# Exploring an antibody interface with a Cytomitobacter S1-like domain

The target is an S1-like domain-containing protein from Cytomitobacter: MSSTSIQFYGIVESICAGRIIVLLQEEVKTKTKVKENTRIAASLSGRIKNNKIRITIGDKVRLNVNSDNLQKGIIVFREK

The starting antibody Fv, numbered sequentially along each chain: VH: EVQLQQSGPELVKPGASVKISCKASGYNVTYLIINWMKQSPEKSLEWIGEILILKGKTTDNQKFKAKATLTVDKSSSTAYMQLKSLTSEDSAVYYCARTTPRYWGQGTSVTVSS VL: DIVLTQSPASLAVSLGQRATISCRASESVEYFFYTNLQWYQQKPGQPPKVLIYAASRLFSGVPARFSGSGSGTDFSLNIHPVEEDDIAMYFCQQSKKFPVTFGGGTKLEIK

The two are predicted to dock like this:
Amino acid sequence: MSSTSIQFYGIVESICAGRIIVLLQEEVKTKTKVKENTRIAASLSGRIKNNKIRITIGDKVRLNVNSDNLQKGIIVFREK
Amino acid sequence: EVQLQQSGPELVKPGASVKISCKASGYNVTYLIINWMKQSPEKSLEWIGEILILKGKTTDNQKFKAKATLTVDKSSSTAYMQLKSLTSEDSAVYYCARTTPRYWGQGTSVTVSS
Amino acid sequence: DIVLTQSPASLAVSLGQRATISCRASESVEYFFYTNLQWYQQKPGQPPKVLIYAASRLFSGVPARFSGSGSGTDFSLNIHPVEEDDIAMYFCQQSKKFPVTFGGGTKLEIK
Repeated sequence: MSSTSIQFYGIVESICAGRIIVLLQEEVKTKTKVKENTRIAASLSGRIKNNKIRITIGDKVRLNVNSDNLQKGIIVFREK
Repeated sequence: EVQLQQSGPELVKPGASVKISCKASGYNVTYLIINWMKQSPEKSLEWIGEILILKGKTTDNQKFKAKATLTVDKSSSTAYMQLKSLTSEDSAVYYCARTTPRYWGQGTSVTVSS
Repeated sequence: DIVLTQSPASLAVSLGQRATISCRASESVEYFFYTNLQWYQQKPGQPPKVLIYAASRLFSGVPARFSGSGSGTDFSLNIHPVEEDDIAMYFCQQSKKFPVTFGGGTKLEIK
């Protein structure tokens, strides 16, 4: 019924016309490594946008993924 | 490193169709976005569109929507571009390129002659 | 469509000197603080190769004598010092919105 949010670390790999592709690294909570070369499309969270946090290629980010749609993520934090 | 190998040059008559291939090889090619570009003899570059290998989803430049059709064969990791109703204005070198990282295929020359 | 206007269309520069190529966009190419502007080099008979992304970031393996600058709508590619290997066409390209568009190109020659 309700979805859960799973949080991952990833590396920003490309940005084109607002589409951000992130190469997933590992799940934040469990530290489980994601299968090699797993990519996801992501958008920026309202917090990232409102706080004018710059996101560029090569940045390490945290992103939330809805368990009901594992092909889309929301970037919530820039690690560096 | 992912390599993009395009099909060879084409010499075709006006009104015909041609289908150019772009084979992706290398590591993980299943989540790969292939872009297509036209370079005219005057060297100007135009973006035709892009296709996601995994799902075949396209984003097309409206200018080329009636001219070009982008498809994929996921099992062979090959993107295709079909150009139809060819005229001399379609004579160009056509490139495929990946967006991540940004590498281009070697190009496919299409010559339309009457 | 975002129109990219490059200038000059061609330029000849002595070895060791500076070449500067301008690219002006018809509207801002900034998107949530990312600058969607790339520079490409194309040598005769070869596909284009990326030099610069995000207006000023060098792509891996590109010599430091290439540099990019600018923001919003006005951008420059600088080559200093110019070497013979730099004889090529140079293009700017925007990826802020679809359709992706390119500048008209600048031919660099050695005089």

Every structure here, and every gain, loss or tie, is a computed estimate rather than a measurement.

## The Ile15 patch and Arg19

The first variant, VL p.Tyr34Trp, is disfavored by the calculation relative to the starting design. VL Tyr34 rests against target Ile15 and Thr56, while the tryptophan version cannot be placed reliably. Its larger ring may not fit there.

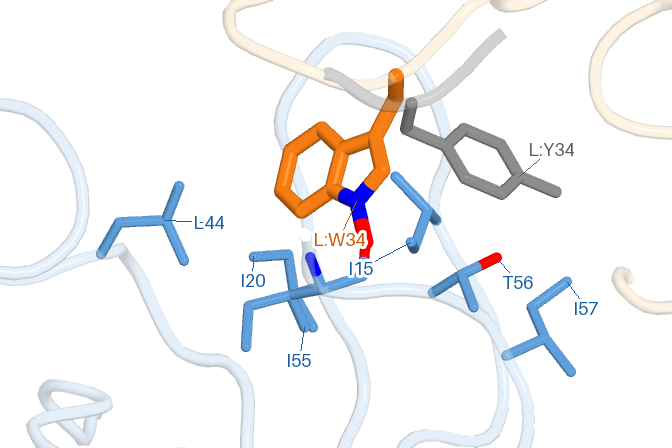
VL p.Tyr34Trp near target Ile15, Thr56 and Ile57, with the old side chain gray, the new one orange and target residues blue. Throughout, dashed lines are the polar contacts of just the one model drawn; a bond that most other predictions lack is treated as absent in the text.

The calculation disfavors VH p.Glu50Trp. VH Glu50 forms a salt bridge with target Arg19, which a bulky, neutral indole cannot supply. No dependable binding arrangement emerges, suggesting that this position needs its charge, its smaller size or both.

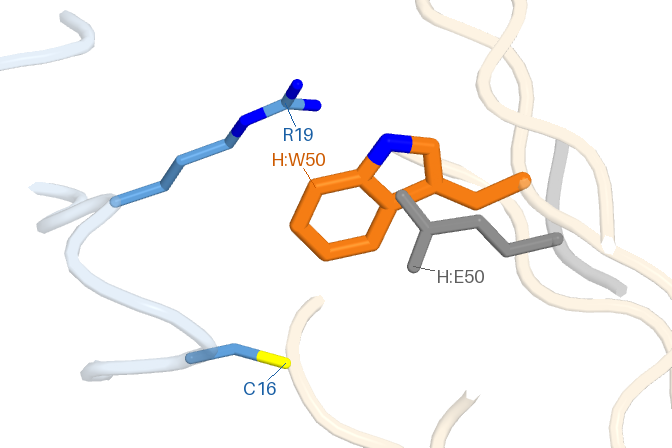
VH p.Glu50Trp beside target Cys16 and Arg19.

## CDR-H1 and CDR-L1

Combining VH p.Tyr27Asp and p.Tyr31Phe with VL p.Phe32Ala and p.Tyr34Phe is disfavored. VH Tyr27 only grazes the target, but VH Tyr31 covers target Ile21 and Arg39, VL Phe32 meets Leu44 and Lys49, and VL Tyr34 lies on the Ile15 patch. The variant's placement is uncertain, and no single replacement can be blamed.

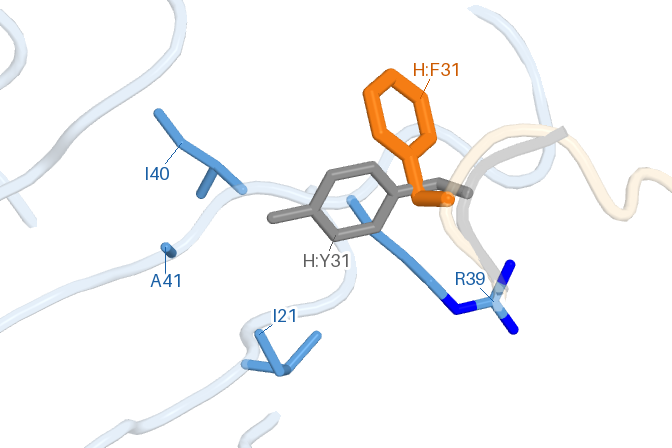
VH p.Tyr31Phe, with the variant overlaid on the earlier design's pose, near target Ile21, Arg39 and Ala41.

VL p.Phe33Glu makes no appreciable difference. Like phenylalanine, glutamate lies against target Lys52 and Arg54 and keeps a backbone hydrogen bond to Arg54. No salt bridge appears despite these positive neighbors, and the ring seems dispensable.

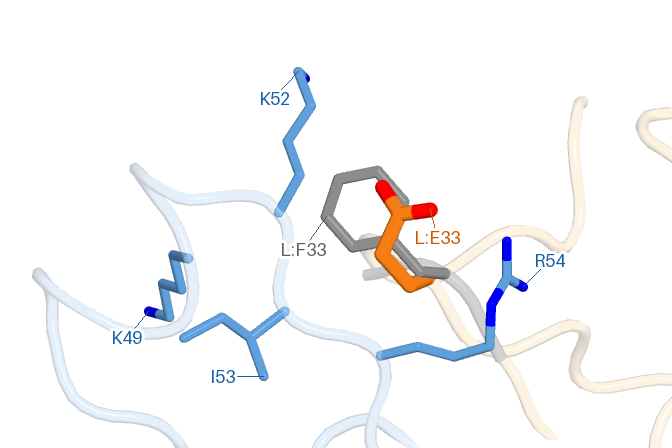
VL p.Phe33Glu alongside target Lys52 and Arg54.

On its own, VL p.Tyr34Phe is disfavored. Removing just the hydroxyl from the ring that touches target Ile15 and Thr56 leaves the complex poorly defined. Both substitutes tried here lack that hydroxyl, so it may matter, though the contacts show no hydrogen bond to explain why.

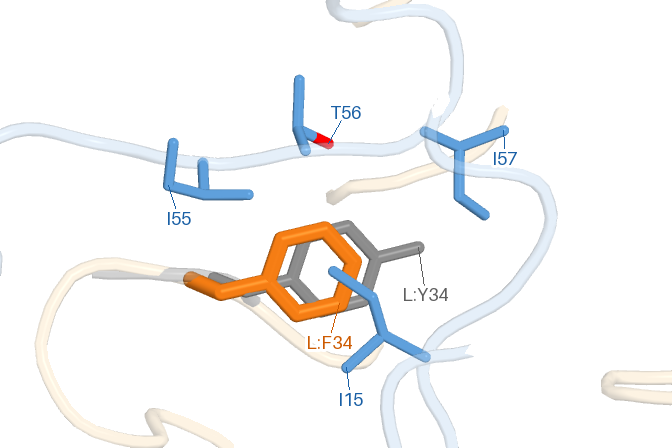
VL p.Tyr34Phe near target Ile15, Thr56 and Ile57.

VL p.Phe33Gly is strongly favored by the calculation and becomes the running best. Glycine gives up the Lys52 contact and the Arg54 hydrogen bond, only brushing target Arg54 and Ile55. Its neighbors gain: VL Tyr31 reaches target Ile15 and Leu44, and VL Phe32 forms a backbone-to-backbone hydrogen bond with Ile55, although VL Ser95 leaves Cys16. In this setting, glycine's flexibility may help the loop settle.

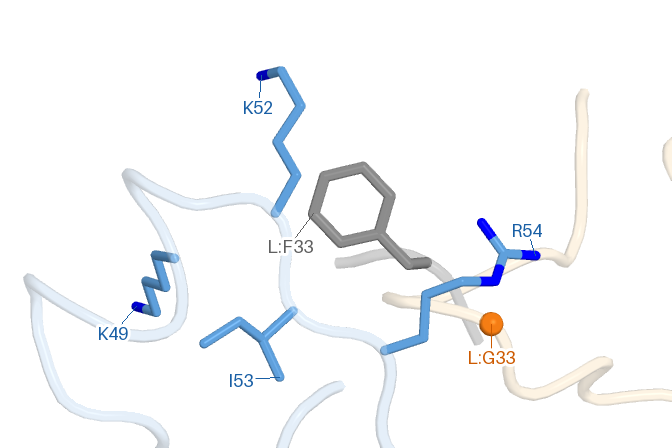
VL p.Phe33Gly near target Lys52, Ile53 and Arg54.

Next come VH p.Val29Leu and p.Thr99Glu with VL p.Tyr31Trp and p.Thr35Gln, a set that is favored and carried forward. VL Trp31 keeps the tyrosine's contacts with target Ile15, Gly18 and Leu44 and adds Ile20, plausibly suiting this hydrophobic patch. VH Glu99 presses against target Glu13 despite their like charges, while VH Leu29 and VL Gln35 make no lasting contact.

Elsewhere, VH Thr30 and Arg102 gain hydrogen bonds to the backbones of target Arg39 and Glu13, respectively. VL Ser95 returns to Cys16, and the bond to Ile55 disappears. The credit belongs to the set as a whole.

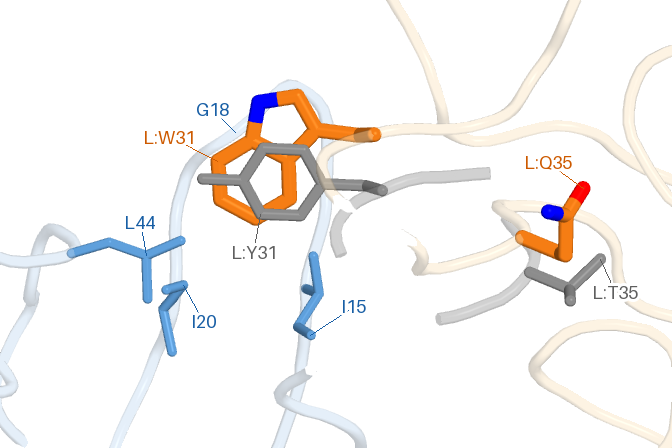
VL p.Tyr31Trp and p.Thr35Gln, shown with target Ile15, Gly18, Ile20 and Leu44.

## Around target Ile21 and Arg39

Against this running best, the calculation disfavors VH p.Tyr31Asp and p.Thr100Tyr together with VL p.Phe32Met and p.Lys96Met. VH Tyr31 spans target Ile21, Arg39 and Ala41, whereas aspartate touches only Arg39. VH Tyr100 trades Cys16 for Glu13 and Ser14, VL Met32 keeps Leu44 but swaps Lys49 for Lys52, and VL position 96 stays peripheral. Gains, including a salt bridge from VH Glu99 to target Arg19, apparently fail to offset the losses.

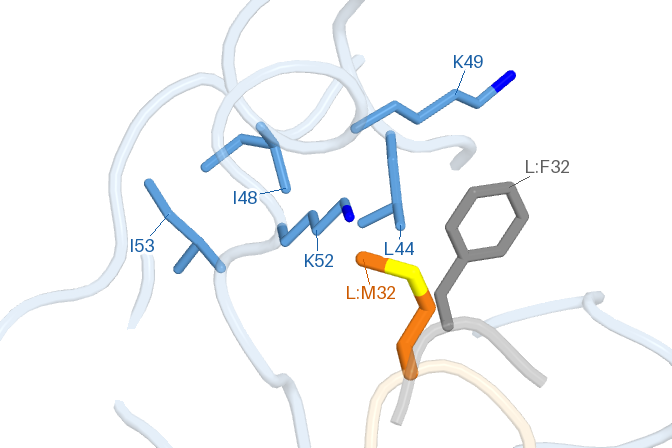
VL p.Phe32Met near target Leu44, Lys49 and Lys52.

A variant carrying VH p.Asn28Asp and p.Thr30Ile plus VL p.Phe32His and p.Ala54Lys is strongly disfavored. In the running best, VH Asn28 hydrogen-bonds to target Thr38 and the Glu36 backbone, and VH Thr30 to the Arg39 backbone. Neither new side chain would normally donate a hydrogen bond. That may contribute, but the variant has no trustworthy pose, and it also alters VL Phe32 at Leu44 and adds charge at VL position 54, which had no steady contact.

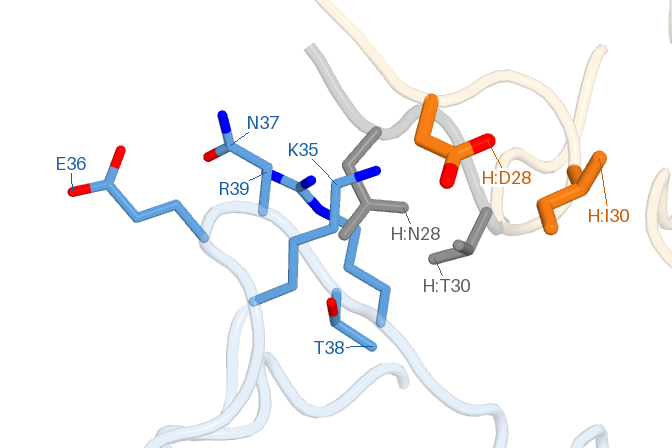
VH p.Asn28Asp and p.Thr30Ile beside target Glu36, Asn37, Thr38 and Arg39.

With VH p.Ile33His, the result is essentially unchanged, so isoleucine stays. Histidine preserves the packing against target Arg19 and adds a hydrogen bond to it. VH Asn28 bonds to Arg39 and VH Tyr31 reaches Gln71, but VH Thr30 loses its Arg39 bond. Extra polar contacts need not bring a net gain.

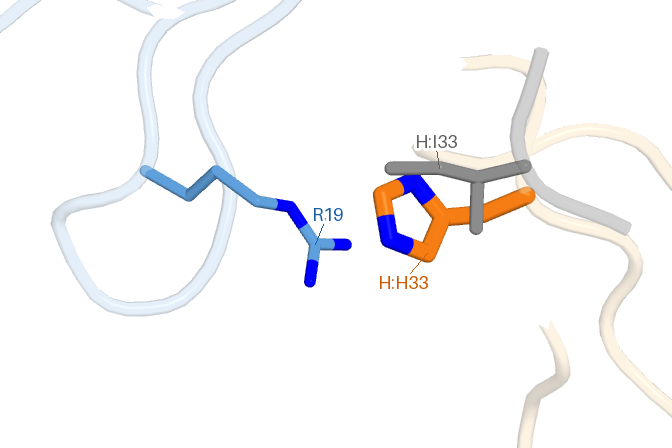
VH p.Ile33His next to target Arg19.

Tried alone, VH p.Tyr31Asp is disfavored. Aspartate again keeps target Arg39, without a salt bridge, and loses Ile21 and Ala41. Nearby, VH Asn28 lifts off Asn37, Thr30 loses its Arg39 bond and Ile33 leaves Arg19. The broad tyrosine ring probably supports the whole loop in a way a short acid cannot.

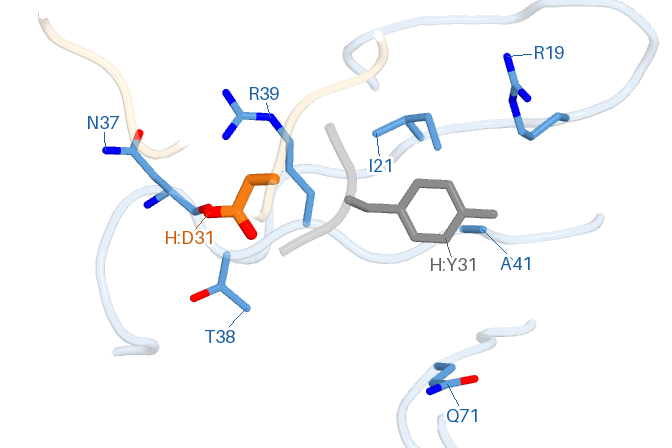
VH p.Tyr31Asp among target Ile21, Arg39 and Ala41.

## CDR-H3 and the surrounding loops

The calculation strongly disfavors VH p.Glu99Arg combined with VL p.Phe32Trp, p.Arg57Glu and p.Phe98Asp. Arginine might seem a natural partner for target Glu13, but the variant also enlarges the ring at Leu44, reverses a charge near Thr56 and Ile57, and puts an acid where VL Phe98 covers Cys16 and Ala17. With no credible model of the complex, these effects cannot be separated.

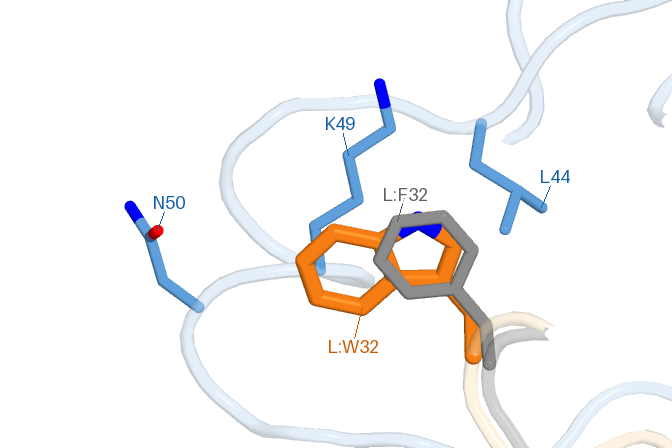
VL p.Phe32Trp near target Leu44, Lys49 and Asn50.

VH p.Asn28Ile and p.Tyr31Phe, joined by VL p.Phe32Asp and p.Arg57Val, are heavily disfavored. Isoleucine cannot make the side-chain hydrogen bonds of VH Asn28, VH position 31 loses its hydroxyl, and VL Asp32 brings charge to the site facing hydrophobic target Leu44. VL Arg57 had only a glancing contact. The binding geometry is unresolved, so these remain possible causes.

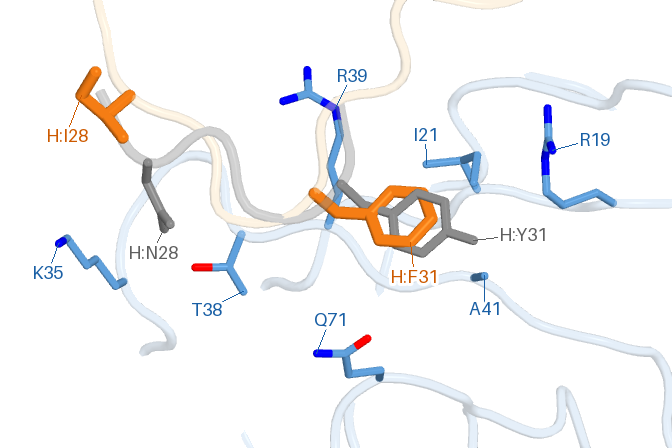
VH p.Tyr31Phe and p.Asn28Ile near target Ile21, Thr38, Arg39 and Ala41.

Together, VH p.Thr30Ser, p.Lys55Asn, p.Thr100Pro and p.Arg102Phe are favored, giving a new running best. Ser30 retains a hydroxyl and the bond to the target Arg39 backbone, while Asn55 stays out of steady contact. Pro100 shifts from target Cys16 to Glu13 and Ser14, and Phe102 exchanges the Glu13 backbone bond for hydrophobic contact with Ile57.

VH Arg98 now forms a salt bridge with target Glu13, and VH Glu99 hydrogen-bonds to Ser14, escaping its like-charge pairing. This better matching of charges may explain the gain, though no replacement is tested separately.

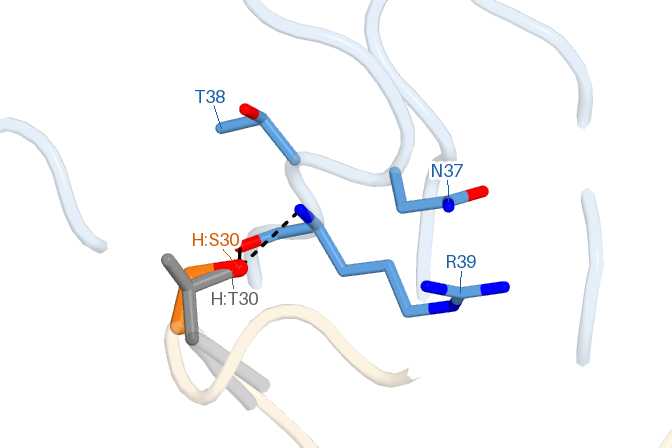
VH p.Thr30Ser beside target Asn37, Thr38 and Arg39.

Restoring the original residue with VL p.Gly33Phe is about neutral, and glycine is kept. The ring again meets target Lys52 and Arg54, and VL Phe32 gains Ile48 and Lys52, while VL Ser95 loses Cys16. Glycine's earlier advantage therefore seems to depend on the surrounding sequence.

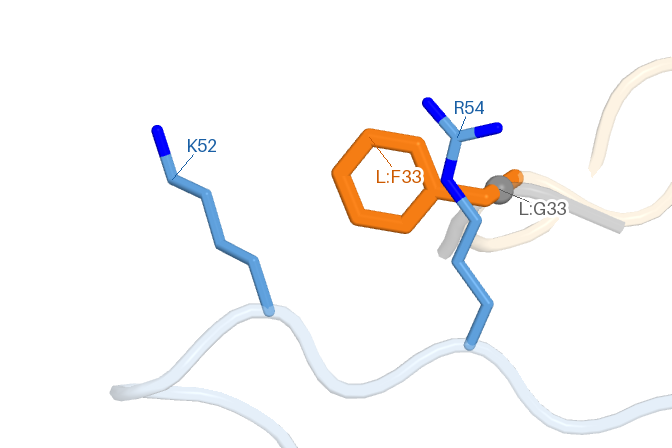
VL p.Gly33Phe near target Lys52 and Arg54.

## The whole interface

The best design overall carries VH p.Val29Leu, p.Thr30Ser, p.Lys55Asn, p.Thr99Glu, p.Thr100Pro and p.Arg102Phe, with VL p.Tyr31Trp, p.Phe33Gly and p.Thr35Gln. The calculation strongly favors it over the start, with moderate confidence in its interface.

Its sequence: VH: EVQLQQSGPELVKPGASVKISCKASGYNLSYLIINWMKQSPEKSLEWIGEILILNGKTTDNQKFKAKATLTVDKSSSTAYMQLKSLTSEDSAVYYCAREPPFYWGQGTSVTVSS VL: DIVLTQSPASLAVSLGQRATISCRASESVEWFGYQNLQWYQQKPGQPPKVLIYAASRLFSGVPARFSGSGSGTDFSLNIHPVEEDDIAMYFCQQSKKFPVTFGGGTKLEIK

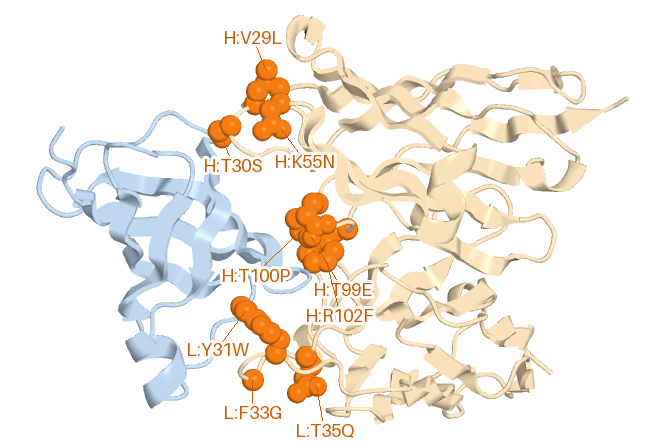
The final complex, with the target pale blue, the binder pale orange and side chains that differ from the start as orange spheres.

The predictions favor aromatic cover for the target's hydrophobic surface: VL Trp31 over Ile15, Ile20 and Leu44, VL Tyr34 on Ile15, Thr56 and Ile57, and VH Tyr31 across Ile21, Arg39 and Ala41. VL Phe32 at Leu44, VL Phe98 at Cys16, and VL Tyr53 and VH Phe102 at Ile57 extend that cover, though their individual contributions are untested.

Among polar contacts, they favor acidic VH Glu50 opposite target Arg19. The best design also pairs VH Arg98 with Glu13, VH Glu99 with Ser14 and a small hydroxyl side chain at VH position 30 with the Arg39 backbone. Position 33 in either chain is more forgiving.

The predictions argue against phenylalanine or tryptophan at VL 34, tryptophan at VH 50 and aspartate at VH 31. Replacing VL Phe32 or VH Asn28 also calls for caution: every variant that does so is disfavored, though always alongside other changes.